# A minibinder against a DUF982 protein from Mesorhizobium

The target is a DUF982 domain-containing protein from Mesorhizobium, possibly a single domain of it, and the starting design is a 69-residue minibinder.

Target sequence: MMDNKPFEKPVVVELGHVGKYREIRSTQEAAECLMTVWPLNRGPRHRDALDTCLKVLEGYRSTADARRALVEAAKESDVLVPDERLSDGKLPERKLPEDKLH

Starting binder sequence: SLREQGLRYARIFFRMFRRRVLRVLRRKGVTLREAKEYMRRRLSEARNEAELIDIFLDVAAELLGVPRQ

Modelled complex:
């Protein structure tokens, strides 16, 4: 059984092409992004975030810990969309909700 | 323990990515049972948590068909 509670507040990241945003709403979504679509300029914060997410999914750590670690990984890779850019209350209209892991 | 952590990581991985892994394995002619044993064996080689995560990412990339950096 996986412990996959929603984040209190989504983490918005810009992955791949400029202007391509993803809204990460849970620990499982975070782990999926970290394992499948994370940018090449990643480092120790990426590893820490994945480790934290896996521990949260197993119930050893809090969901807030996973969110916090994800934010640090996003900062490390320069993909975090900061809250002030979101203060207009809108994500860009494009978001990719479905996951095609082929 | 480190061994138990590795076994839990393997279990969550195959639950999270079952469909995608099966697609990759079918193409390679490898059974799911063989893939699980492979991941567990590789994870058992870890001497600490940092190695455990590094090995996990390597094996996960192989089983998902994505490049490892």
């Amino acid at each position: 059984m996986m412990d996959n509670k929603p984040f209190e507040k989504p983490v918005v990241v810009e992955l791949g092409h400029v202007g391509k945003y993803r809204e990460i709403r849970s620990t499982q979504e975070a782990a999926e992004c970290l394992m499948t679509v994370w940018p090449l300029n990643r480092g120790p914060r990426h590893r820490d975030a994945l480790d934290t997410c896996l521990k949260v999914l197993e119930g050893y750590r809090s969901t807030a810990d996973a969110r916090r670690a994800l934010v640090e990984a996003a900062k490390e890779s320069d993909v975090l969309v900061p809250d002030e850019r979101l203060s207009d209350g809108k994500l860009p209209e494009r978001k990719l909700p479905e996951d095609k892991l082929h | 323990s480190l061994r138990e952590q590795g076994l839990r990581y393997a279990r969550i991985f195959f639950r999270m990515f079952r469909r995608r892994v099966l697609r990759v394995l079918r193409r390679k002619g490898v059974t799911l049972r063989e893939a699980k044993e492979y991941m567990r064996r590789r994870l058992s080689e870890a001497r600490n948590e940092a190695e455990l995560i590094d090995i996990f990412l390597d094996v996960a990339a192989e089983l998902l068909g994505v490049p490892r950096q």

Nothing here has been assayed; the structures and all effects on binding are a model's predictions.

The binder meets the target mainly through its first and third helices. On helix 1, Arg8 forms a salt bridge with target Glu58, Tyr9 hydrogen-bonds to target Asp51, and Ile12 lies against target Met2, Leu54, Leu57 and Glu58. Binder Met16 and Phe17 cover the target helix from Gln28 to Met35. On helix 3, Ile53, Phe56 and Leu57 together meet target Met35, His46, Arg47 and Leu50, while the binder's tail reaches target Leu40.

All mutations are in the binder, and each variant is built on, and compared with, the best design so far.

## 1. A50E

Ala50, on helix 3, only grazes target Arg47. With glutamate in its place, the variant is expected to be a stronger binder and is carried forward. Glu50 lies along Arg47 and forms a salt bridge with it. The longer reach and complementary charge probably explain the gain in this setting. Binder Arg15 also picks up target Met2.

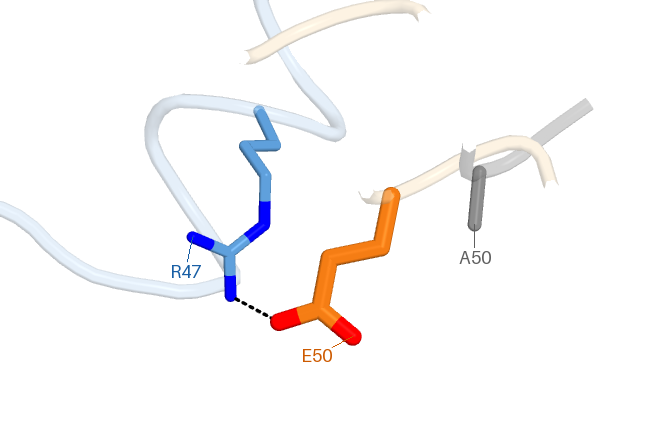
A50E, with the old side chain in gray, the new one in orange and target Arg47 in blue. Dashes in these pictures mark polar contacts in a single prediction; the text follows the consensus of the predictions, so the two can differ.

## 2. F56L

Phe56, on helix 3, rests against target Met35, Leu50 and Leu54. Leucine here is predicted to stabilize the complex greatly, and this becomes the best design so far. Leu56 keeps only the Met35 contact, while binder Phe13 gains contact with that methionine and binder Met16 loses it. The smaller side chain may let the helices settle more comfortably than the rigid ring does, even though it touches less of the target.

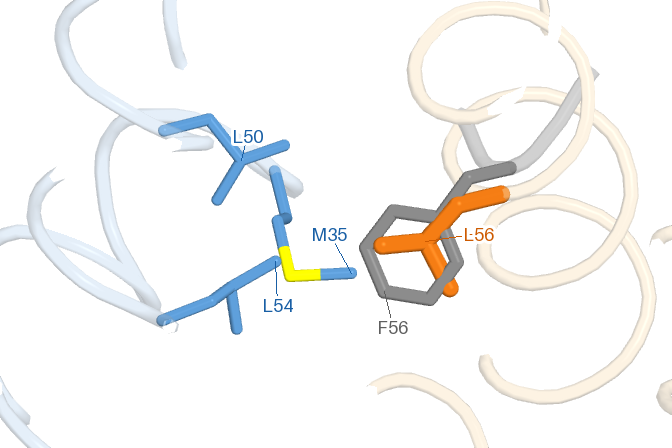
F56L beside target Met35, Leu50 and Leu54.

## 3. E50A

Glu50, now leaning on target Arg47, is returned to alanine. The score is essentially unchanged, and Glu50 stays. Alanine scarcely reaches the arginine, so the glutamate's contribution seems to depend on its surroundings and to matter little once Leu56 is present.

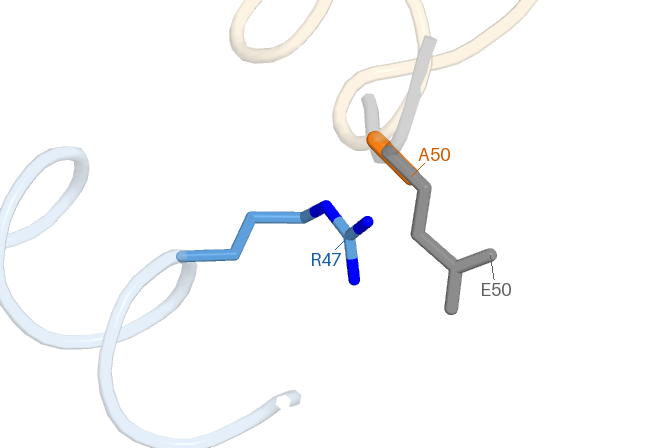
E50A next to target Arg47.

## 4. I53H

Ile53, on helix 3, sits against target Arg47, Leu50 and Asp51. The histidine variant is expected to be a far weaker binder and is discarded. His53 hydrogen-bonds to target His46 and still touches Arg47, but leaves Leu50 and Asp51. On helix 1, binder Met16 and Phe17 lose target Glu32 and Thr36, respectively. A new hydrogen bond apparently cannot repay the loss of aliphatic packing against Leu50.

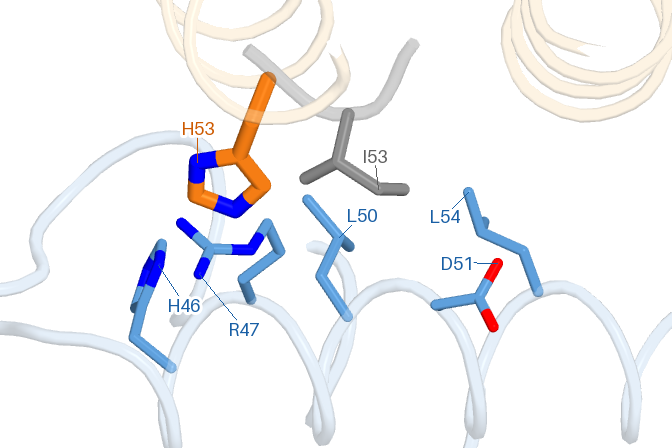
I53H among target His46, Arg47, Leu50, Asp51 and Leu54.

## 5. I12K

Ile12, on helix 1, contacts target Met2, Leu54, Leu57 and Glu58. Lysine is predicted to destabilize the complex severely and is not kept. It retains target Leu57 and Glu58 but loses Met2 and Leu54, and it forms no salt bridge with the glutamate. The likely cost is an uncompensated charge on a largely hydrophobic patch.

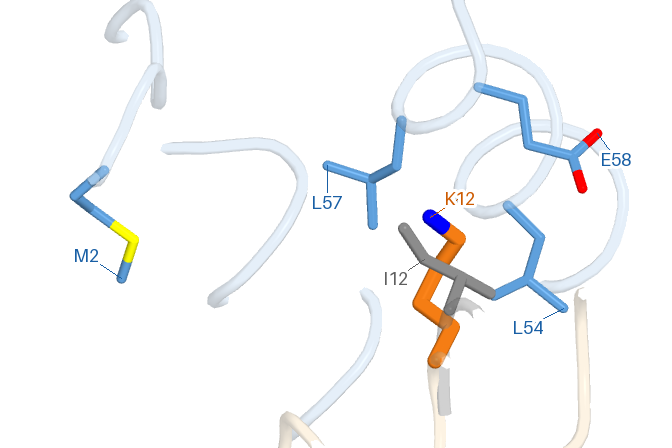
I12K with target Met2, Leu54, Leu57 and Glu58.

## 6. F13W

Phe13, on helix 1, touches target Met35. The tryptophan variant is inferior by the score, so phenylalanine remains. Trp13 still meets Met35, while binder Met16 loses target Glu32. The larger ring may be harder to accommodate, but the contacts offer no clear explanation.

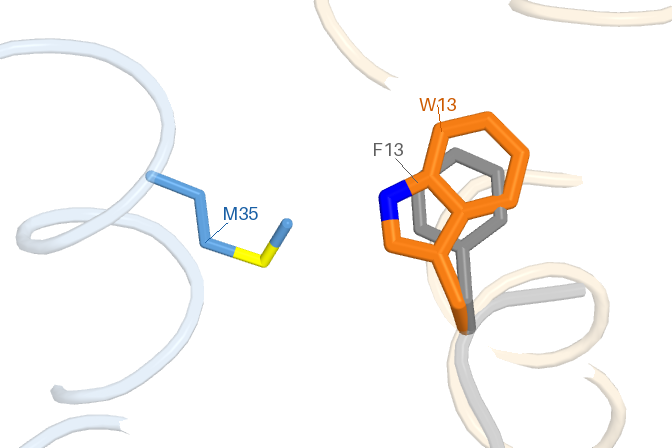
F13W beside target Met35.

## 7. R8D

In the best design so far, Arg8 on helix 1 only brushes target Glu58 and Tyr60. Reversing its charge leaves predicted binding about the same, and arginine is retained. Asp8 touches Glu58, bringing like charges together. The tolerance suggests a peripheral position where water screens the charges. Binder Met16 again loses target Glu32, so that contact alone seems unimportant.

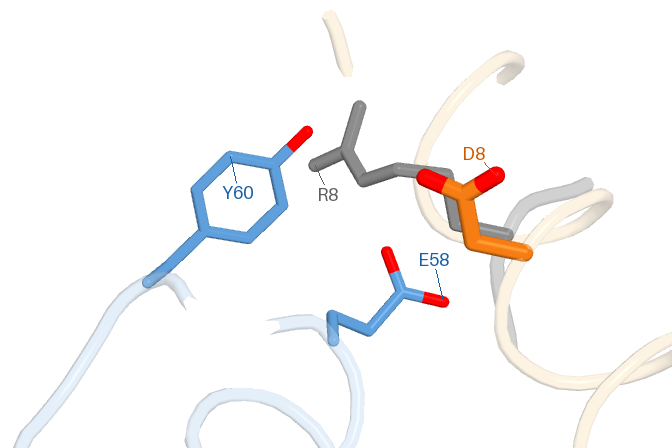
R8D near target Glu58 and Tyr60.

## 8. N48T+Q69N

Both positions lie in binder loops: Asn48 has no lasting contact with the target, and the terminal Gln69 rests on target Arg42. The variant is level by the score and is not adopted. Thr48 also stays clear of the target, and Asn69 just skims target Leu40. Binder Arg68 gains a backbone hydrogen bond to target Arg42, while binder Ile12 loses target Met2. These small shifts may cancel or simply count for little.

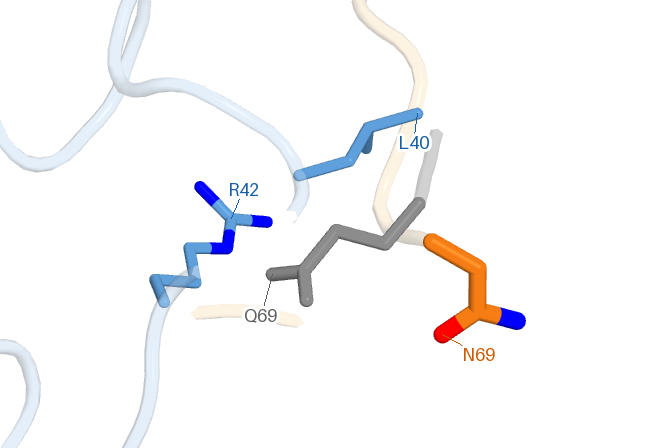
Q69N with target Leu40 and Arg42.

## 9. F13I

Phe13, in contact with target Met35, now becomes isoleucine. The variant is expected to bind about as well, and Phe13 stays. Ile13 keeps the Met35 contact. Elsewhere, binder Val66 gains target Thr36, while binder Ile12 and Leu56 lose target Met2 and Met35, respectively. Taken with F13W, this suggests that position 13 needs no aromatic ring but has a size limit.

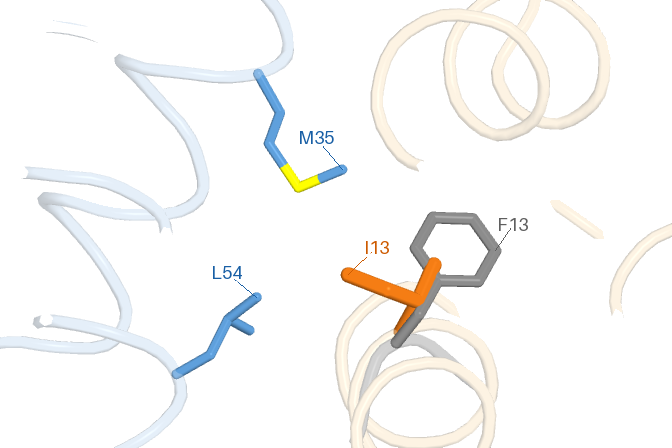
F13I with target Met35 and Leu54.

## 10. F17Y

Phe17, on helix 1, spans target Glu32, Met35 and Thr36. Adding a hydroxyl is predicted to destabilize the complex, and the mutation is dropped. Tyr17 holds only Glu32. On helix 3, binder Asp54 loses its salt bridge to target Arg47, and binder Leu56 and Leu57 lose target Met35 and His46, respectively. The polar tip probably fits poorly here and displaces the ring, with effects across the interface.

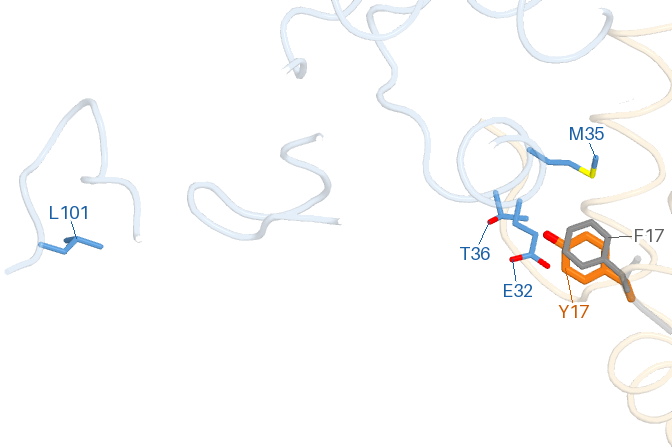
F17Y with target Glu32, Met35, Thr36 and Leu101.

## 11. V24P+L56F

Val24, on helix 1, makes no persistent target contact, and Leu56 touches target Met35. The double mutant is far inferior by the score and is set aside. Pro24 remains off the interface, while Phe56 again reaches target Met35, Leu50 and Leu54, and binder Arg68 approaches the like-charged target Arg42. Restoring the ring plausibly undoes the earlier gain, and proline tends to disrupt helices, but their shares of the loss cannot be separated.

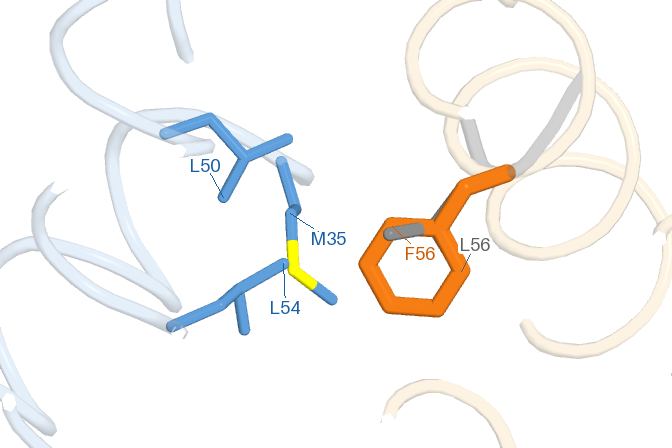
L56F beside target Met35, Leu50 and Leu54.

## 12. A60G+V66I

Ala60 on helix 3 and Val66 in the tail each make only glancing contact with target Met35. The variant is expected to be a stronger binder and becomes the best design so far. Gly60 has no steady partner on the target, whereas Ile66 settles against target Thr36; binder Met16 loses target Glu32. The larger aliphatic side chain may help seat the tail, perhaps with glycine making room, but neither mutation is tested alone.

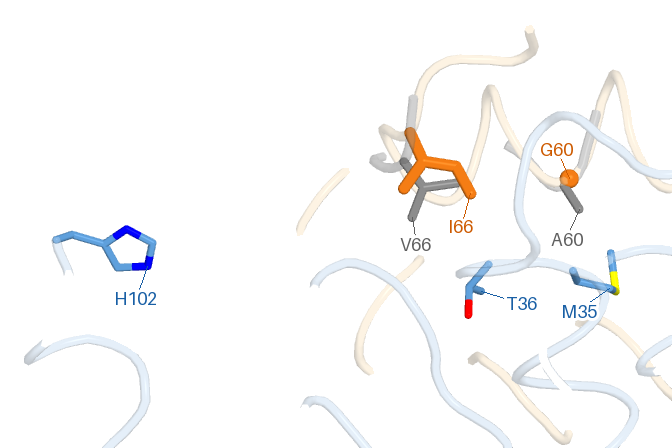
A60G+V66I with target Met35, Thr36 and His102.

## 13. I12M+F17L

On helix 1, Ile12 now contacts target Leu54, Leu57 and Glu58, and Phe17 covers target Glu32, Met35 and Thr36. The predicted stability of the complex hardly changes, and neither mutation is kept. Met12 trades target Leu57 for Met2, and Leu17 preserves the ring's partners, with mixed gains and losses elsewhere along the helix. Both positions appear to accept other hydrophobic residues, although opposing effects could be cancelling.

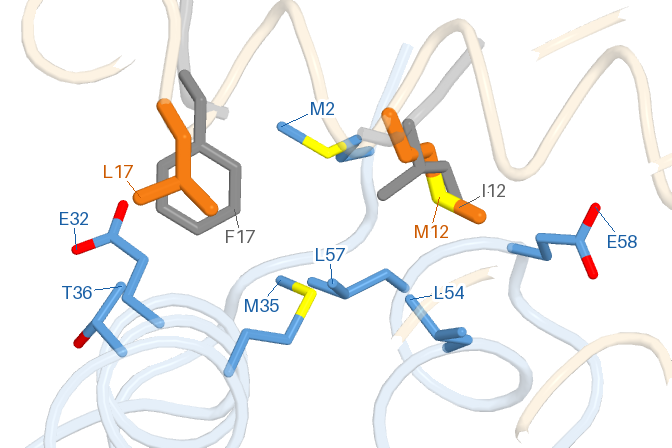
I12M+F17L with target Met2, Glu32, Met35, Thr36, Leu54, Leu57 and Glu58.

## 14. L25M

Leu25, on helix 1, has no sustained contact with the target. Methionine is about equivalent by the score, and leucine remains. Met25 does not engage the target either, which probably explains the indifference to this conservative exchange.

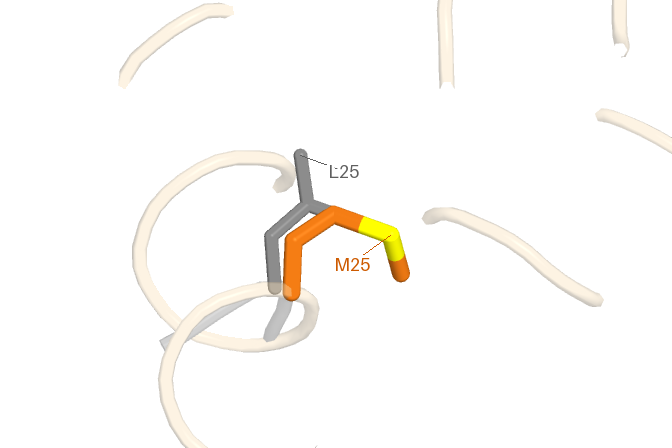
L25M, with no target residue close enough to be drawn.

## 15. D54E+I66H

Asp54, on helix 3, forms a salt bridge with target Arg47, and Ile66 in the tail rests on target Thr36. Together the mutations are predicted to destabilize the complex greatly, and both are rejected. Glu54 keeps the salt bridge and adds packing against Arg47, but His66 disengages from the target, and binder Tyr9 loses target Glu58. The lost tail contact is the more visible suspect, though the longer acid may carry its own cost.

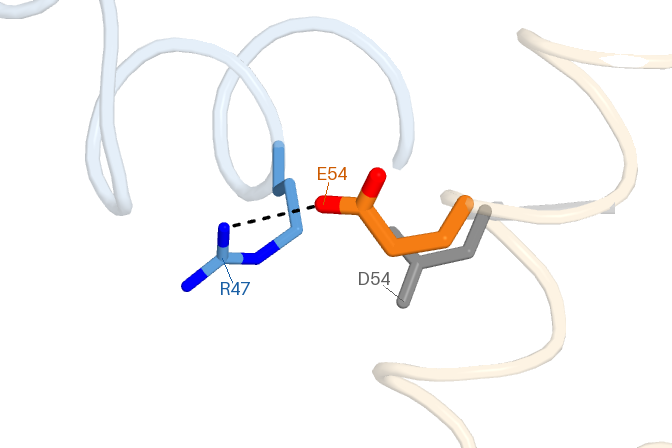
D54E next to target Arg47.

## 16. M16F

Met16, on helix 1, fits against target Met2, Gln28 and Ala31. The phenylalanine variant is expected to be a much weaker binder and is not carried forward. The ring keeps Met2 and Gln28 but exchanges Ala31 for target Leu57. Binder Arg15 and Gln69 also lose target Met1 and Leu40, respectively. Flexible methionine probably follows the surface near Ala31 in a way that a rigid ring cannot.

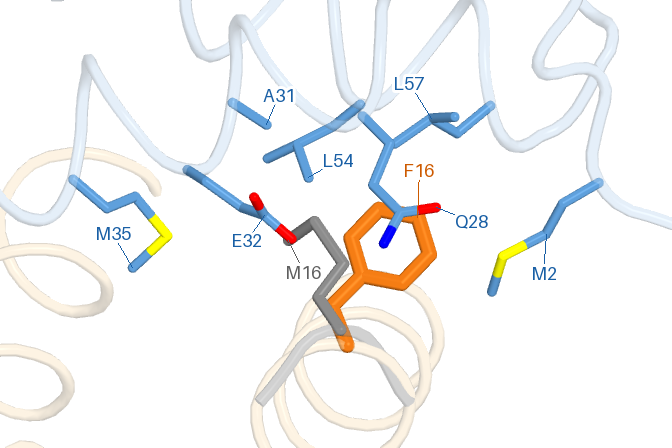
M16F among target Met2, Gln28, Ala31, Glu32, Met35, Leu54 and Leu57.

## The final design and what the target favors

The best design overall is variant 12, which carries A50E+F56L+A60G+V66I. It is far superior to the starting design by the score, and its interface is predicted with confidence.

Final binder sequence: SLREQGLRYARIFFRMFRRRVLRVLRRKGVTLREAKEYMRRRLSEARNEEELIDILLDVGAELLGIPRQ

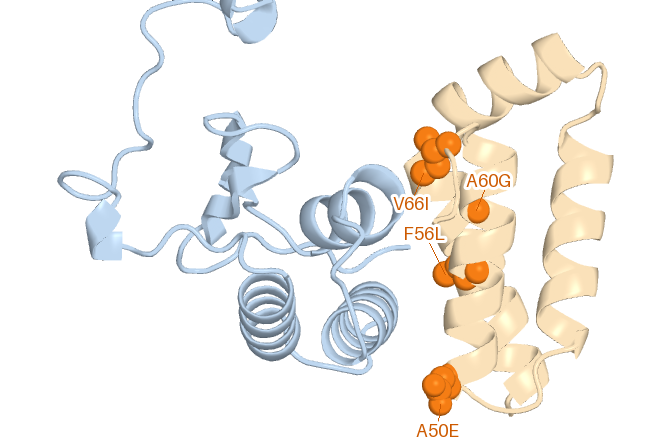
The whole final complex, with the target in pale blue, the binder in pale orange and the side chains that differ from the start as orange spheres.

The predictions favor a closely fitted hydrophobic face over target Ala31, Met35, Leu50, Leu54 and Leu57. Binder positions 12, 16, 17, 53 and 56 carry it, with a nonpolar chain at 12, flexible methionine at 16, phenylalanine or possibly leucine at 17, isoleucine at 53 and leucine at 56. Position 13 accepts phenylalanine or isoleucine. Toward the tail, Gly60 and Ile66 are favored as a pair, with the isoleucine against target Thr36.

Around this face, binder Glu50 and Asp54 pair with target Arg47, binder Glu49 with target Lys55, and binder Arg8 with target Glu58, while binder Tyr9 hydrogen-bonds to target Asp51. Their worth is less certain: Glu50 helps at first but later seems dispensable, position 8 tolerates charge reversal, and the others are not tested alone.

The predictions disfavor lysine at 12, histidine at 53, a hydroxyl on the ring at 17, tryptophan at 13 and phenylalanine at 16 or 56. Proline at 24 and histidine at 66 are suspect, though each appears only in a double mutant. On this target, the predictions reward nonpolar side chains of fitting size and shape over added bulk or polarity in the center of the interface.